# Mutating a minibinder against a DUF2383 domain-containing protein

The target is a DUF2383 domain-containing protein from Bacillota.

Target sequence: MKIYREIVRNTAMGAQSVDNIIGYIDCEKMKNLVLSQKETMEEFYQKAKSELSEKELEDAQTNPVQRMMLKAGVKMNAGINSSCSHLASMLIDGYNMGIESVQKCINELNRDGVDVPDLAKDLMKVYDKNIKALRAYL

Starting minibinder: GLEEEAARTLQAEKRLADYAWKSAMRLAQQRGATEEEYRELLRLFAEVGALKDRLRAVYEAMQ

Predicted structure:
Amino acid sequence: MKIYREIVRNTAMGAQSVDNIIGYIDCEKMKNLVLSQKETMEEFYQKAKSELSEKELEDAQTNPVQRMMLKAGVKMNAGINSSCSHLASMLIDGYNMGIESVQKCINELNRDGVDVPDLAKDLMKVYDKNIKALRAYL
Amino acid sequence: GLEEEAARTLQAEKRLADYAWKSAMRLAQQRGATEEEYRELLRLFAEVGALKDRLRAVYEAMQ
């Protein structure tokens, strides 16, 4: 089911983004928040993964080149400005991009008359919560 | 003056680095990327590097 592949890709990218950014975060409270957000994304990753066959999971993975370019992009952006305000802005932008991608899949399900899994609805709520928590650091 | 040029160049570098990073994220959301898409992303990364080099030259001129 396409929505579970999307959740796997989306939460894996989110967790990688945290890994790439965490070393720049000097604010201890923000660092702890972001690590907690990563843990939650990993939980959603595992739940969505359990709905996929091995082939579907393999197809959902980003390839090594894409992962390298993501890491380089973070290094380039955060290296220029590593203020906690800017890092929070980057994470919020990443969550909004993830929301857009998951919502597109939800809209396809709705057009097809297929029930949206609770996992997808819960992830959207978690992303909203994560964004709201990061606003304190802008 | 050099201070104004440094400020302009820094803002350009920040904006382009942000755009390049978002472009990398959008490309990774696709199941695969074409060779042209990878080249364009690499071109954006190179442009950020060029702005960084320009900014360094301006700072050196200020000393």

All structures and binding effects described here, however plausible, were computed rather than measured.

## Round 1: E13P + A28L + Y38R

E13P + A28L + Y38R ranked far below the starting design, which remained the parent. The binder's Glu13 had rested on target Ile80, Ala28 on Met13 and Leu70, and Tyr38 on Val65 and Met69. The mutant could not be placed reliably. A proline within a helix, added bulk in a close fit, or a charge beside nonpolar residues could each be responsible.

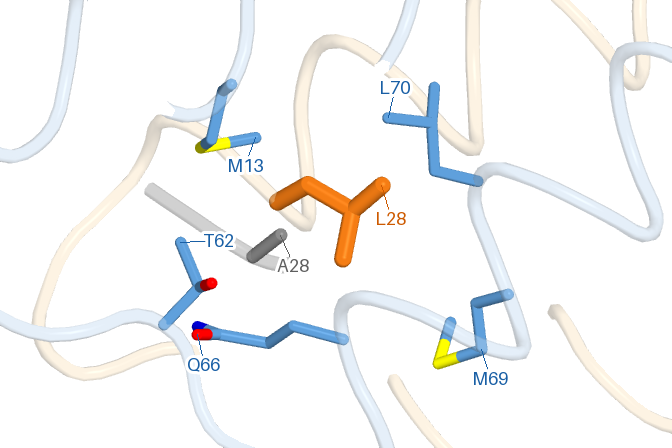
A28L near target Met13, Gln66 and Leu70, with the old side chain gray, the new one orange and target residues blue. Each close-up shows one of several predicted models, with close polar atoms joined by dashes; the discussion ignores those that don't recur across predictions.

## Round 2: D18E

D18E was computed to be strongly unfavorable and was dropped. The binder's Asp18 had hydrogen-bonded to target Asn77, close to the like-charged Asp93. Glutamate keeps the charge but reaches one carbon farther, and its binding arrangement was uncertain. This suggests that length matters here.

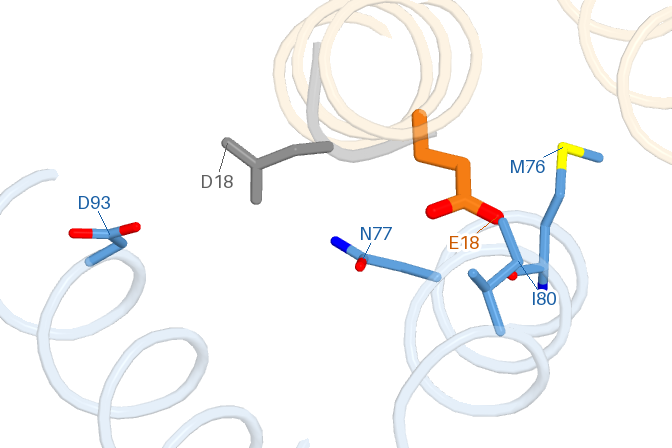
D18E, laid onto the parent's pose, near target Met76, Asn77, Ile80 and Asp93.

## Round 3: E13D + R31K + Y38S

E13D + R31K + Y38S scored below the parent and was set aside. The binder's Asp13 still met target Ile80, but Lys31 only grazed Asp59, with which arginine had formed a salt bridge. Ser38 lost the tyrosine's contacts with target Val65 and Met69, and binder Ala17 left target Met76. Any of these losses may have contributed.

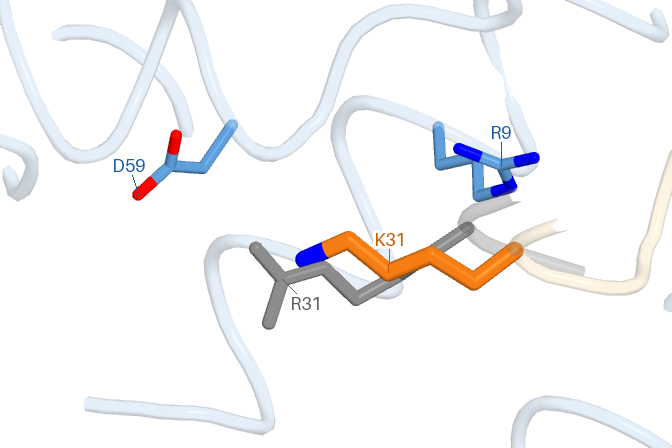
R31K with target Arg9 and Asp59.

## Round 4: F45E

F45E was expected to reduce affinity sharply and was not kept. The binder's Phe45 had covered target Met69, Ala72, Gly73 and Met76, a nonpolar patch whose small residues leave room for a ring. No dependable complex emerged with glutamate, probably because a carboxylate there gives up water without finding a partner.

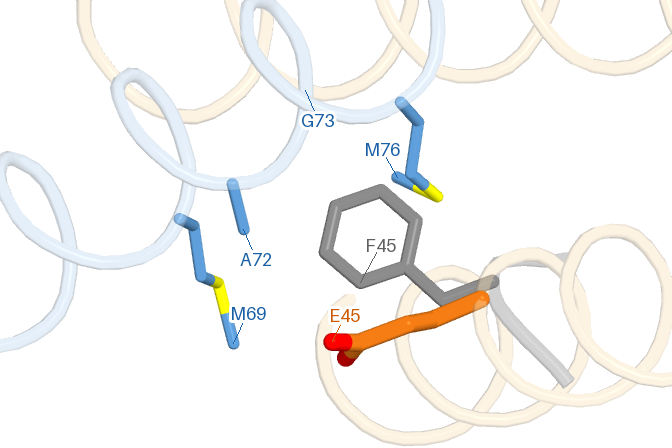
F45E beside target Met69, Ala72, Gly73 and Met76.

## Round 5: R26Y + L27Y

With R26Y + L27Y, the design ranked much lower, so the parent stood. The binder's Arg26 had lain against target Met97 and paired with Glu100, while the Leu27 backbone bonded to target Gln66. The mutant's placement was unresolved. Tyrosine cannot form that salt bridge, though accommodating either new ring may also have been difficult.

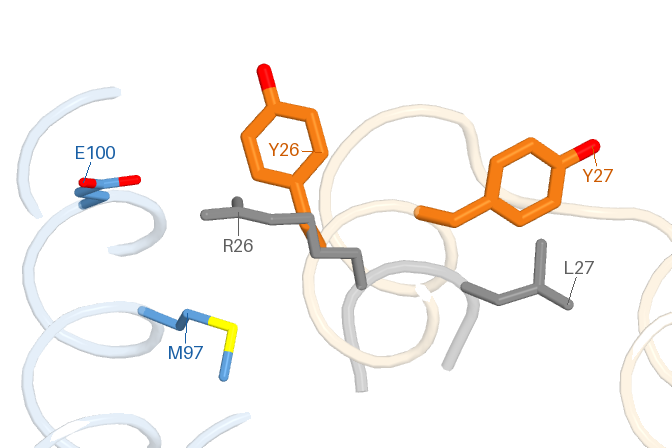
R26Y and L27Y with target Met97 and Glu100.

## Round 6: W21F + L27I

W21F + L27I ranked higher and became the parent. The binder's Phe21 kept tryptophan's contacts with target Gly73, Val74, Asn77 and Met90, but not Asp93. Ile27 preserved the backbone bond to target Gln66.

Nearby, binder Asp18 gained a backbone hydrogen bond with target Asn77, and binder Met25 reached target Asp93. The binder's Lys22 lost its salt bridge to Asp93, and its Ala17 left target Met76. The smaller ring may have let the helix settle differently, but neither mutation was tested alone.

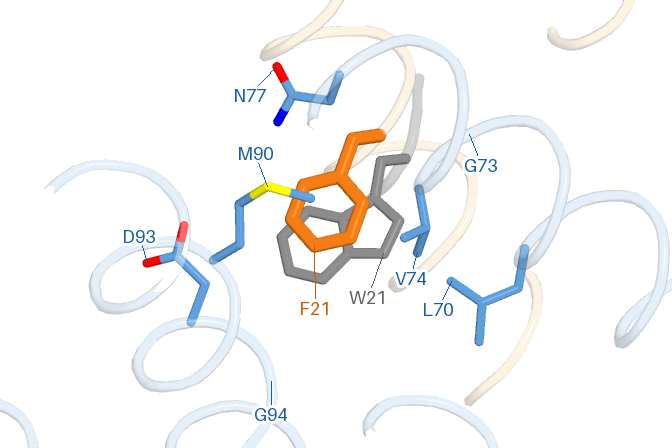
W21F among target Leu70, Gly73, Val74, Asn77, Met90, Asp93 and Gly94.

## Round 7: G1S + M25L + R31P

G1S + M25L + R31P was expected to enhance affinity, and all three were carried forward. The binder's Leu25 touched target Leu70, Asp93, Gly94 and Met97, as methionine had. Ser1 made no lasting contact, and Pro31 only brushed target Arg9 and Gln66, like Arg31 in this parent.

Elsewhere, binder Phe21 gained contact with target Leu70, and binder Arg26 with target Met97. A less flexible leucine or a proline-stiffened loop might explain the gain, though their effects were not separated.

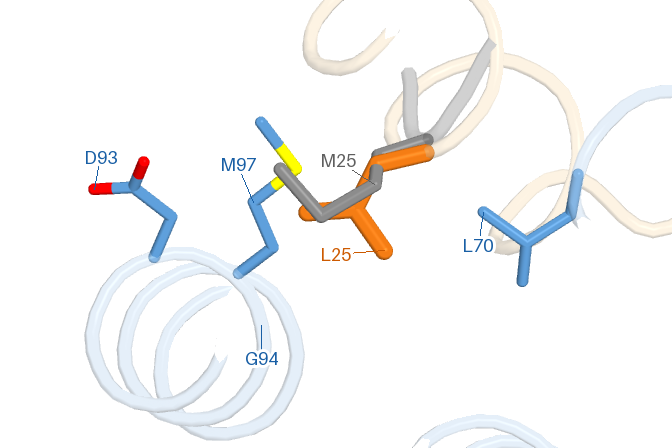
M25L against target Leu70, Asp93, Gly94 and Met97.

## Round 8: A61R

A61R scored about level with the parent and was not adopted. Neither alanine nor arginine at this position, near the end of the binder's second helix, engaged the target steadily, which fits the neutral result.

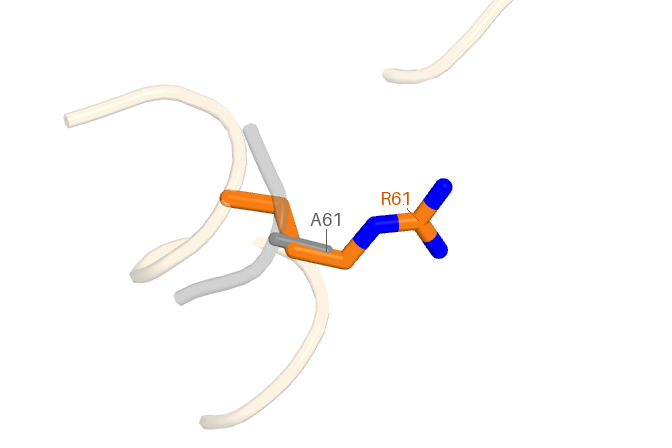
A61R, with no target residue close enough to be drawn.

## Round 9: F21Y + A24G

F21Y + A24G scored far below the parent and was discarded. The binder's Tyr21 gained a hydrogen bond to the backbone of target Met90 but lost contact with Leu70 and Gly73. Gly24 scarcely reached target Leu70, where alanine had rested. Binder Asp18 also lost its bond to target His86 and its backbone bond with Asn77, and binder Leu10 left target Ile80.

The new hydrogen bond apparently could not offset these losses. Glycine may also have weakened the helix.

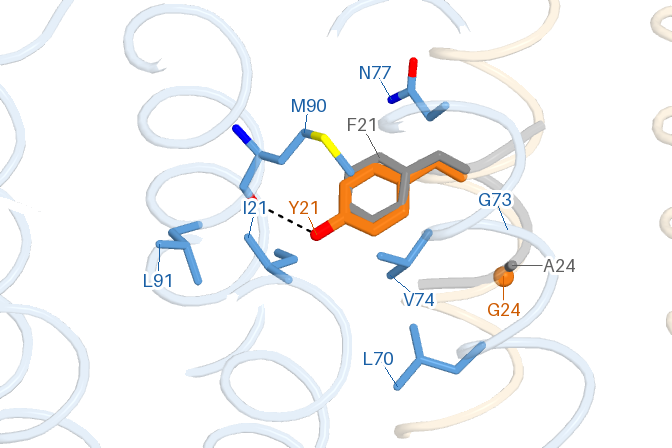
F21Y and A24G near target Leu70, Gly73, Val74, Asn77 and Met90.

## Round 10: A17M + Q29R + L42M

A17M + Q29R + L42M was computed to be highly unfavorable, leaving the parent unchanged. The binder's Ala17 had sat against target Asn77 and Leu42 against Met69, while Gln29 lightly touched a pocket including target Arg9, Met13, Met97 and Ser101. The modelled complex became unreliable. Crowding at position 17 or 29, or repulsion from target Arg9, are possible causes.

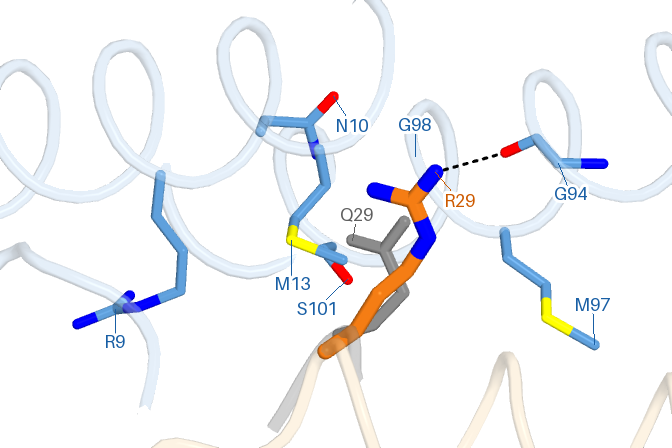
Q29R among target Arg9, Asn10, Met13, Met97 and Ser101.

## Round 11: F21M

On its own, F21M ranked far lower and was rejected. The binder's Phe21 had spanned target Leu70, Gly73, Val74, Asn77 and Met90, whereas methionine yielded no convincing arrangement. Since tryptophan had also occupied this site, a broad, rigid ring seems to supply something that a flexible nonpolar chain does not.

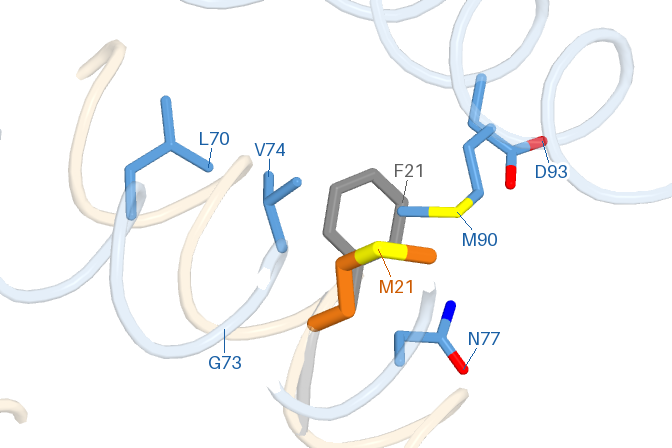
F21M, laid onto the parent's pose, near target Leu70, Gly73, Val74, Asn77 and Met90.

## Round 12: K52S

K52S scored above the parent and replaced it. The binder's Lys52 had made no persistent contact, and serine only skimmed target Ile80. Binder Leu10 and Lys14 both left Ile80, with Lys14 moving onto target Asn81. Removing a long, charged side chain may have eased the fit at this edge, but the contacts do not clearly explain the gain.

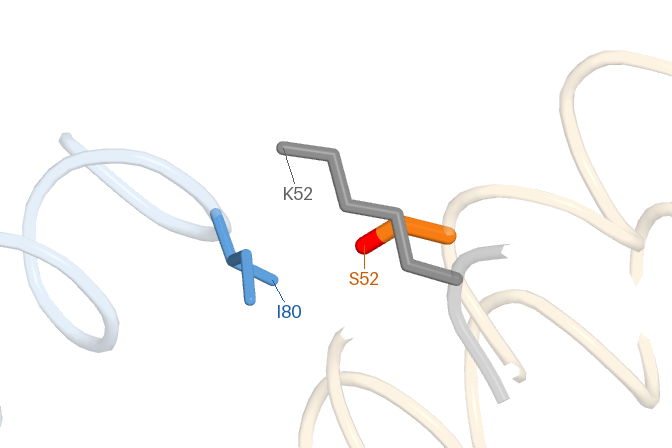
K52S near target Ile80.

## Round 13: K14Q + A28V + Y38N

K14Q + A28V + Y38N was expected to reduce affinity greatly and went no further. The binder's Lys14 had touched target Asn81, Ala28 had fitted against Leu70 with its backbone bonded to Arg9, and Tyr38 had covered Val65, Gln66 and Met69. The mutant had no well-defined placement. As in round 1, position 28 grew while the ring at 38 disappeared, so those effects remain entangled.

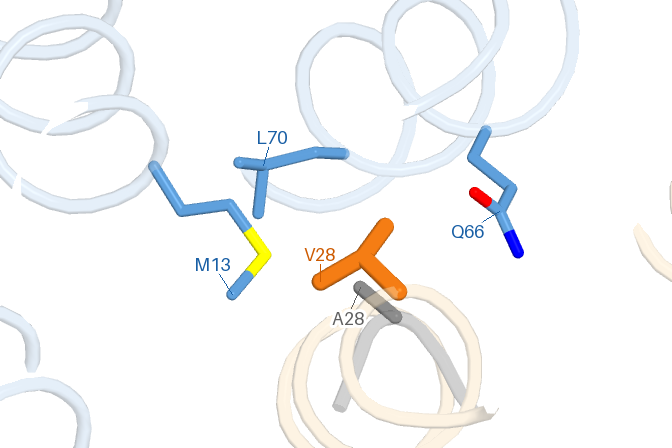
A28V beside target Met13, Gln66 and Leu70.

## Round 14: K14E + L41I

The parent was retained when K14E + L41I ranked lower. The binder's Ile41 still met target Met69, and Ile27 gained contact with target Gln66. However, Glu14 only grazed target Asn81, where lysine had rested, and binder Asp18 now lay close to target Asp93. Repulsion between these aspartates may have contributed, as may isoleucine's poorer fit to a helix.

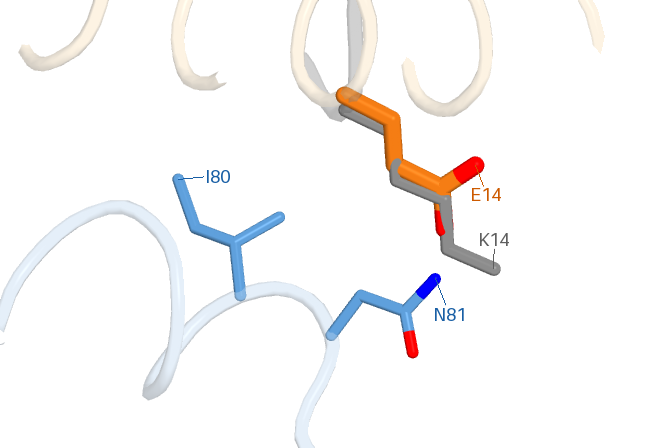
K14E near target Ile80 and Asn81.

## Round 15: K14R + S23R + L42E

K14R + S23R + L42E fell far below the parent in the ranking and was dropped. The binder's Lys14 had met target Asn81, Ser23 had no regular partner, and Leu42 had lain on target Met69. No trustworthy complex was obtained. Placing glutamate against methionine is a plausible cause, although the arginines cannot be excluded.

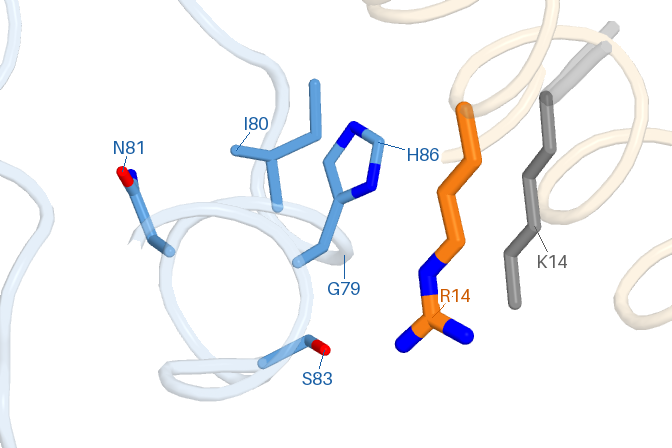
K14R near target Gly79, Ile80, Asn81, Ser83 and His86.

## Round 16: D18L + Q29D + P31H

D18L + Q29D + P31H was computed to be very unfavorable and was not retained. The binder's Asp18 had hydrogen-bonded to target Asn77 and His86. Gln29 had touched target Met97 and bonded to Ser101 and, through its backbone, to Arg9, while Pro31 just brushed Gln66.

The mutant's orientation was uncertain. Leucine cannot make side-chain hydrogen bonds, aspartate may be too short to reach target Ser101, and histidine could loosen the loop.

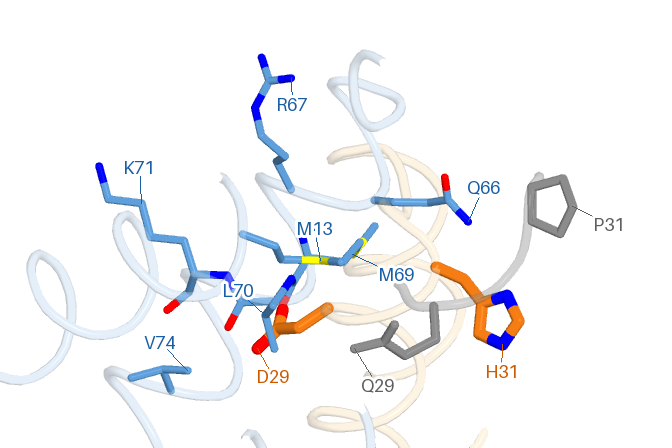
Q29D and P31H, laid onto the parent's pose, with target residues including Met13, Gln66 and Leu70.

## Round 17: L41A + V48F + S52A

L41A + V48F + S52A scored well below the parent, by a large margin, and was discarded. The binder's Leu41 had contacted target Met69, Val48 had met Met76, and Ser52 had skimmed Ile80. The mutant could not be positioned with confidence. Alanine may leave a gap at position 41, while phenylalanine may overfill position 48.

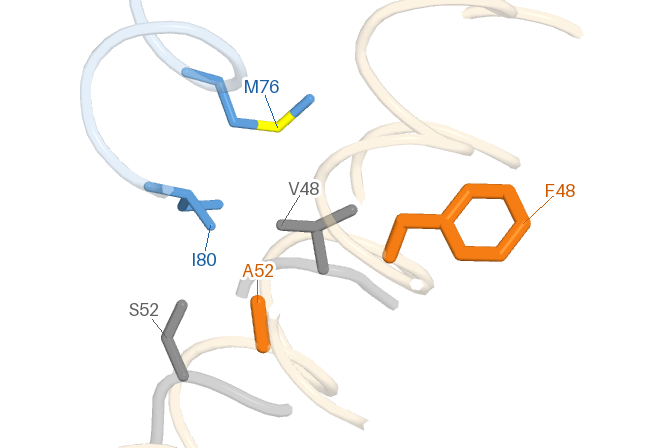
V48F and S52A, laid onto the parent's pose, with target Met76 and Ile80.

## Round 18: R26E + I27M + F45Y

R26E + I27M + F45Y ranked much lower, and the parent stayed. The binder's Arg26 had leaned on target Met97, the Ile27 backbone had bonded to Gln66, and Phe45 had covered Ala72, Gly73 and Met76. No stable prediction of the complex emerged. A hydroxyl on that nonpolar patch could be costly, as could a glutamate near target Glu100.

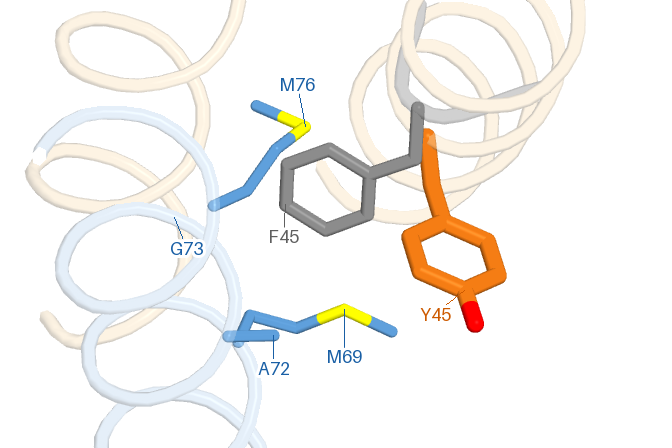
F45Y, laid onto the parent's pose, beside target Met69, Ala72, Gly73 and Met76.

## Round 19: Q30E

Q30E was expected to reduce affinity and was not adopted. Glutamate in this binder loop kept glutamine's backbone hydrogen bond to target Gln66. The added negative charge may be unwelcome, but the contacts do not show why.

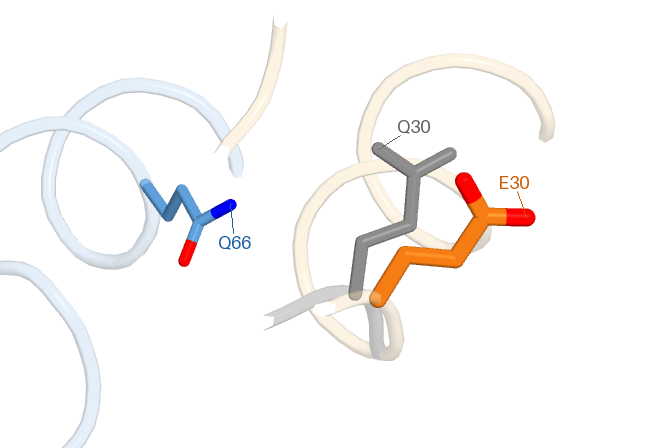
Q30E with target Gln66.

## What the predictions favor

The best design came from round 12 and carried G1S + W21F + M25L + L27I + R31P + K52S. It ranked far above the start, with a confidently predicted interface.

Final minibinder: SLEEEAARTLQAEKRLADYAFKSALRIAQQPGATEEEYRELLRLFAEVGALSDRLRAVYEAMQ

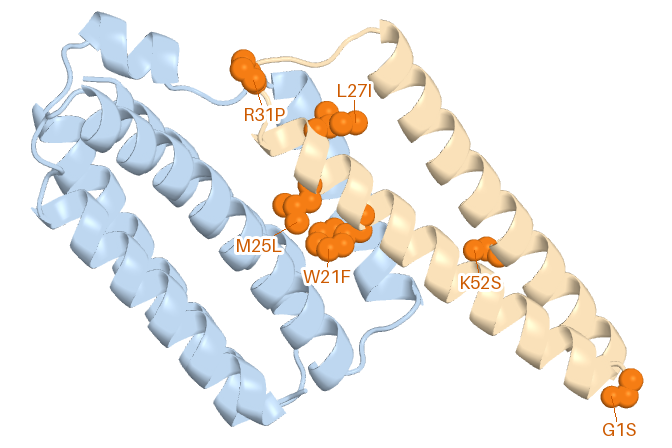
The final complex, with the target pale blue, the binder pale orange and side chains that differ from the start shown as orange spheres.

The predictions favor a nonpolar core on the binder, with Phe21 against target Leu70, Gly73, Val74 and Met90, and Phe45 over Ala72, Gly73 and Met76. Around these rings, the best design placed small Ala24 and Ala28, together with Leu25, against target Leu70. Its Tyr38, Leu41 and Leu42 covered target Met69, and Val48 met Met76.

At the polar edges, the predictions favor a short aspartate at binder position 18 for target Asn77 and His86, neutral glutamine at 30, and serine over lysine at 52. The best design also kept Gln29 bonded to target Ser101, and backbone bonds from binder positions 27 to 30 to target Arg9 and Gln66.

The clearest changes to avoid, each computed alone, are glutamate at binder positions 18, 30 or 45 and methionine at 21. Enlarging Ala28, removing the Tyr38 ring and adding a hydroxyl to either phenylalanine also accompanied lower rankings, but only in combination with other mutations, so those warnings are less certain.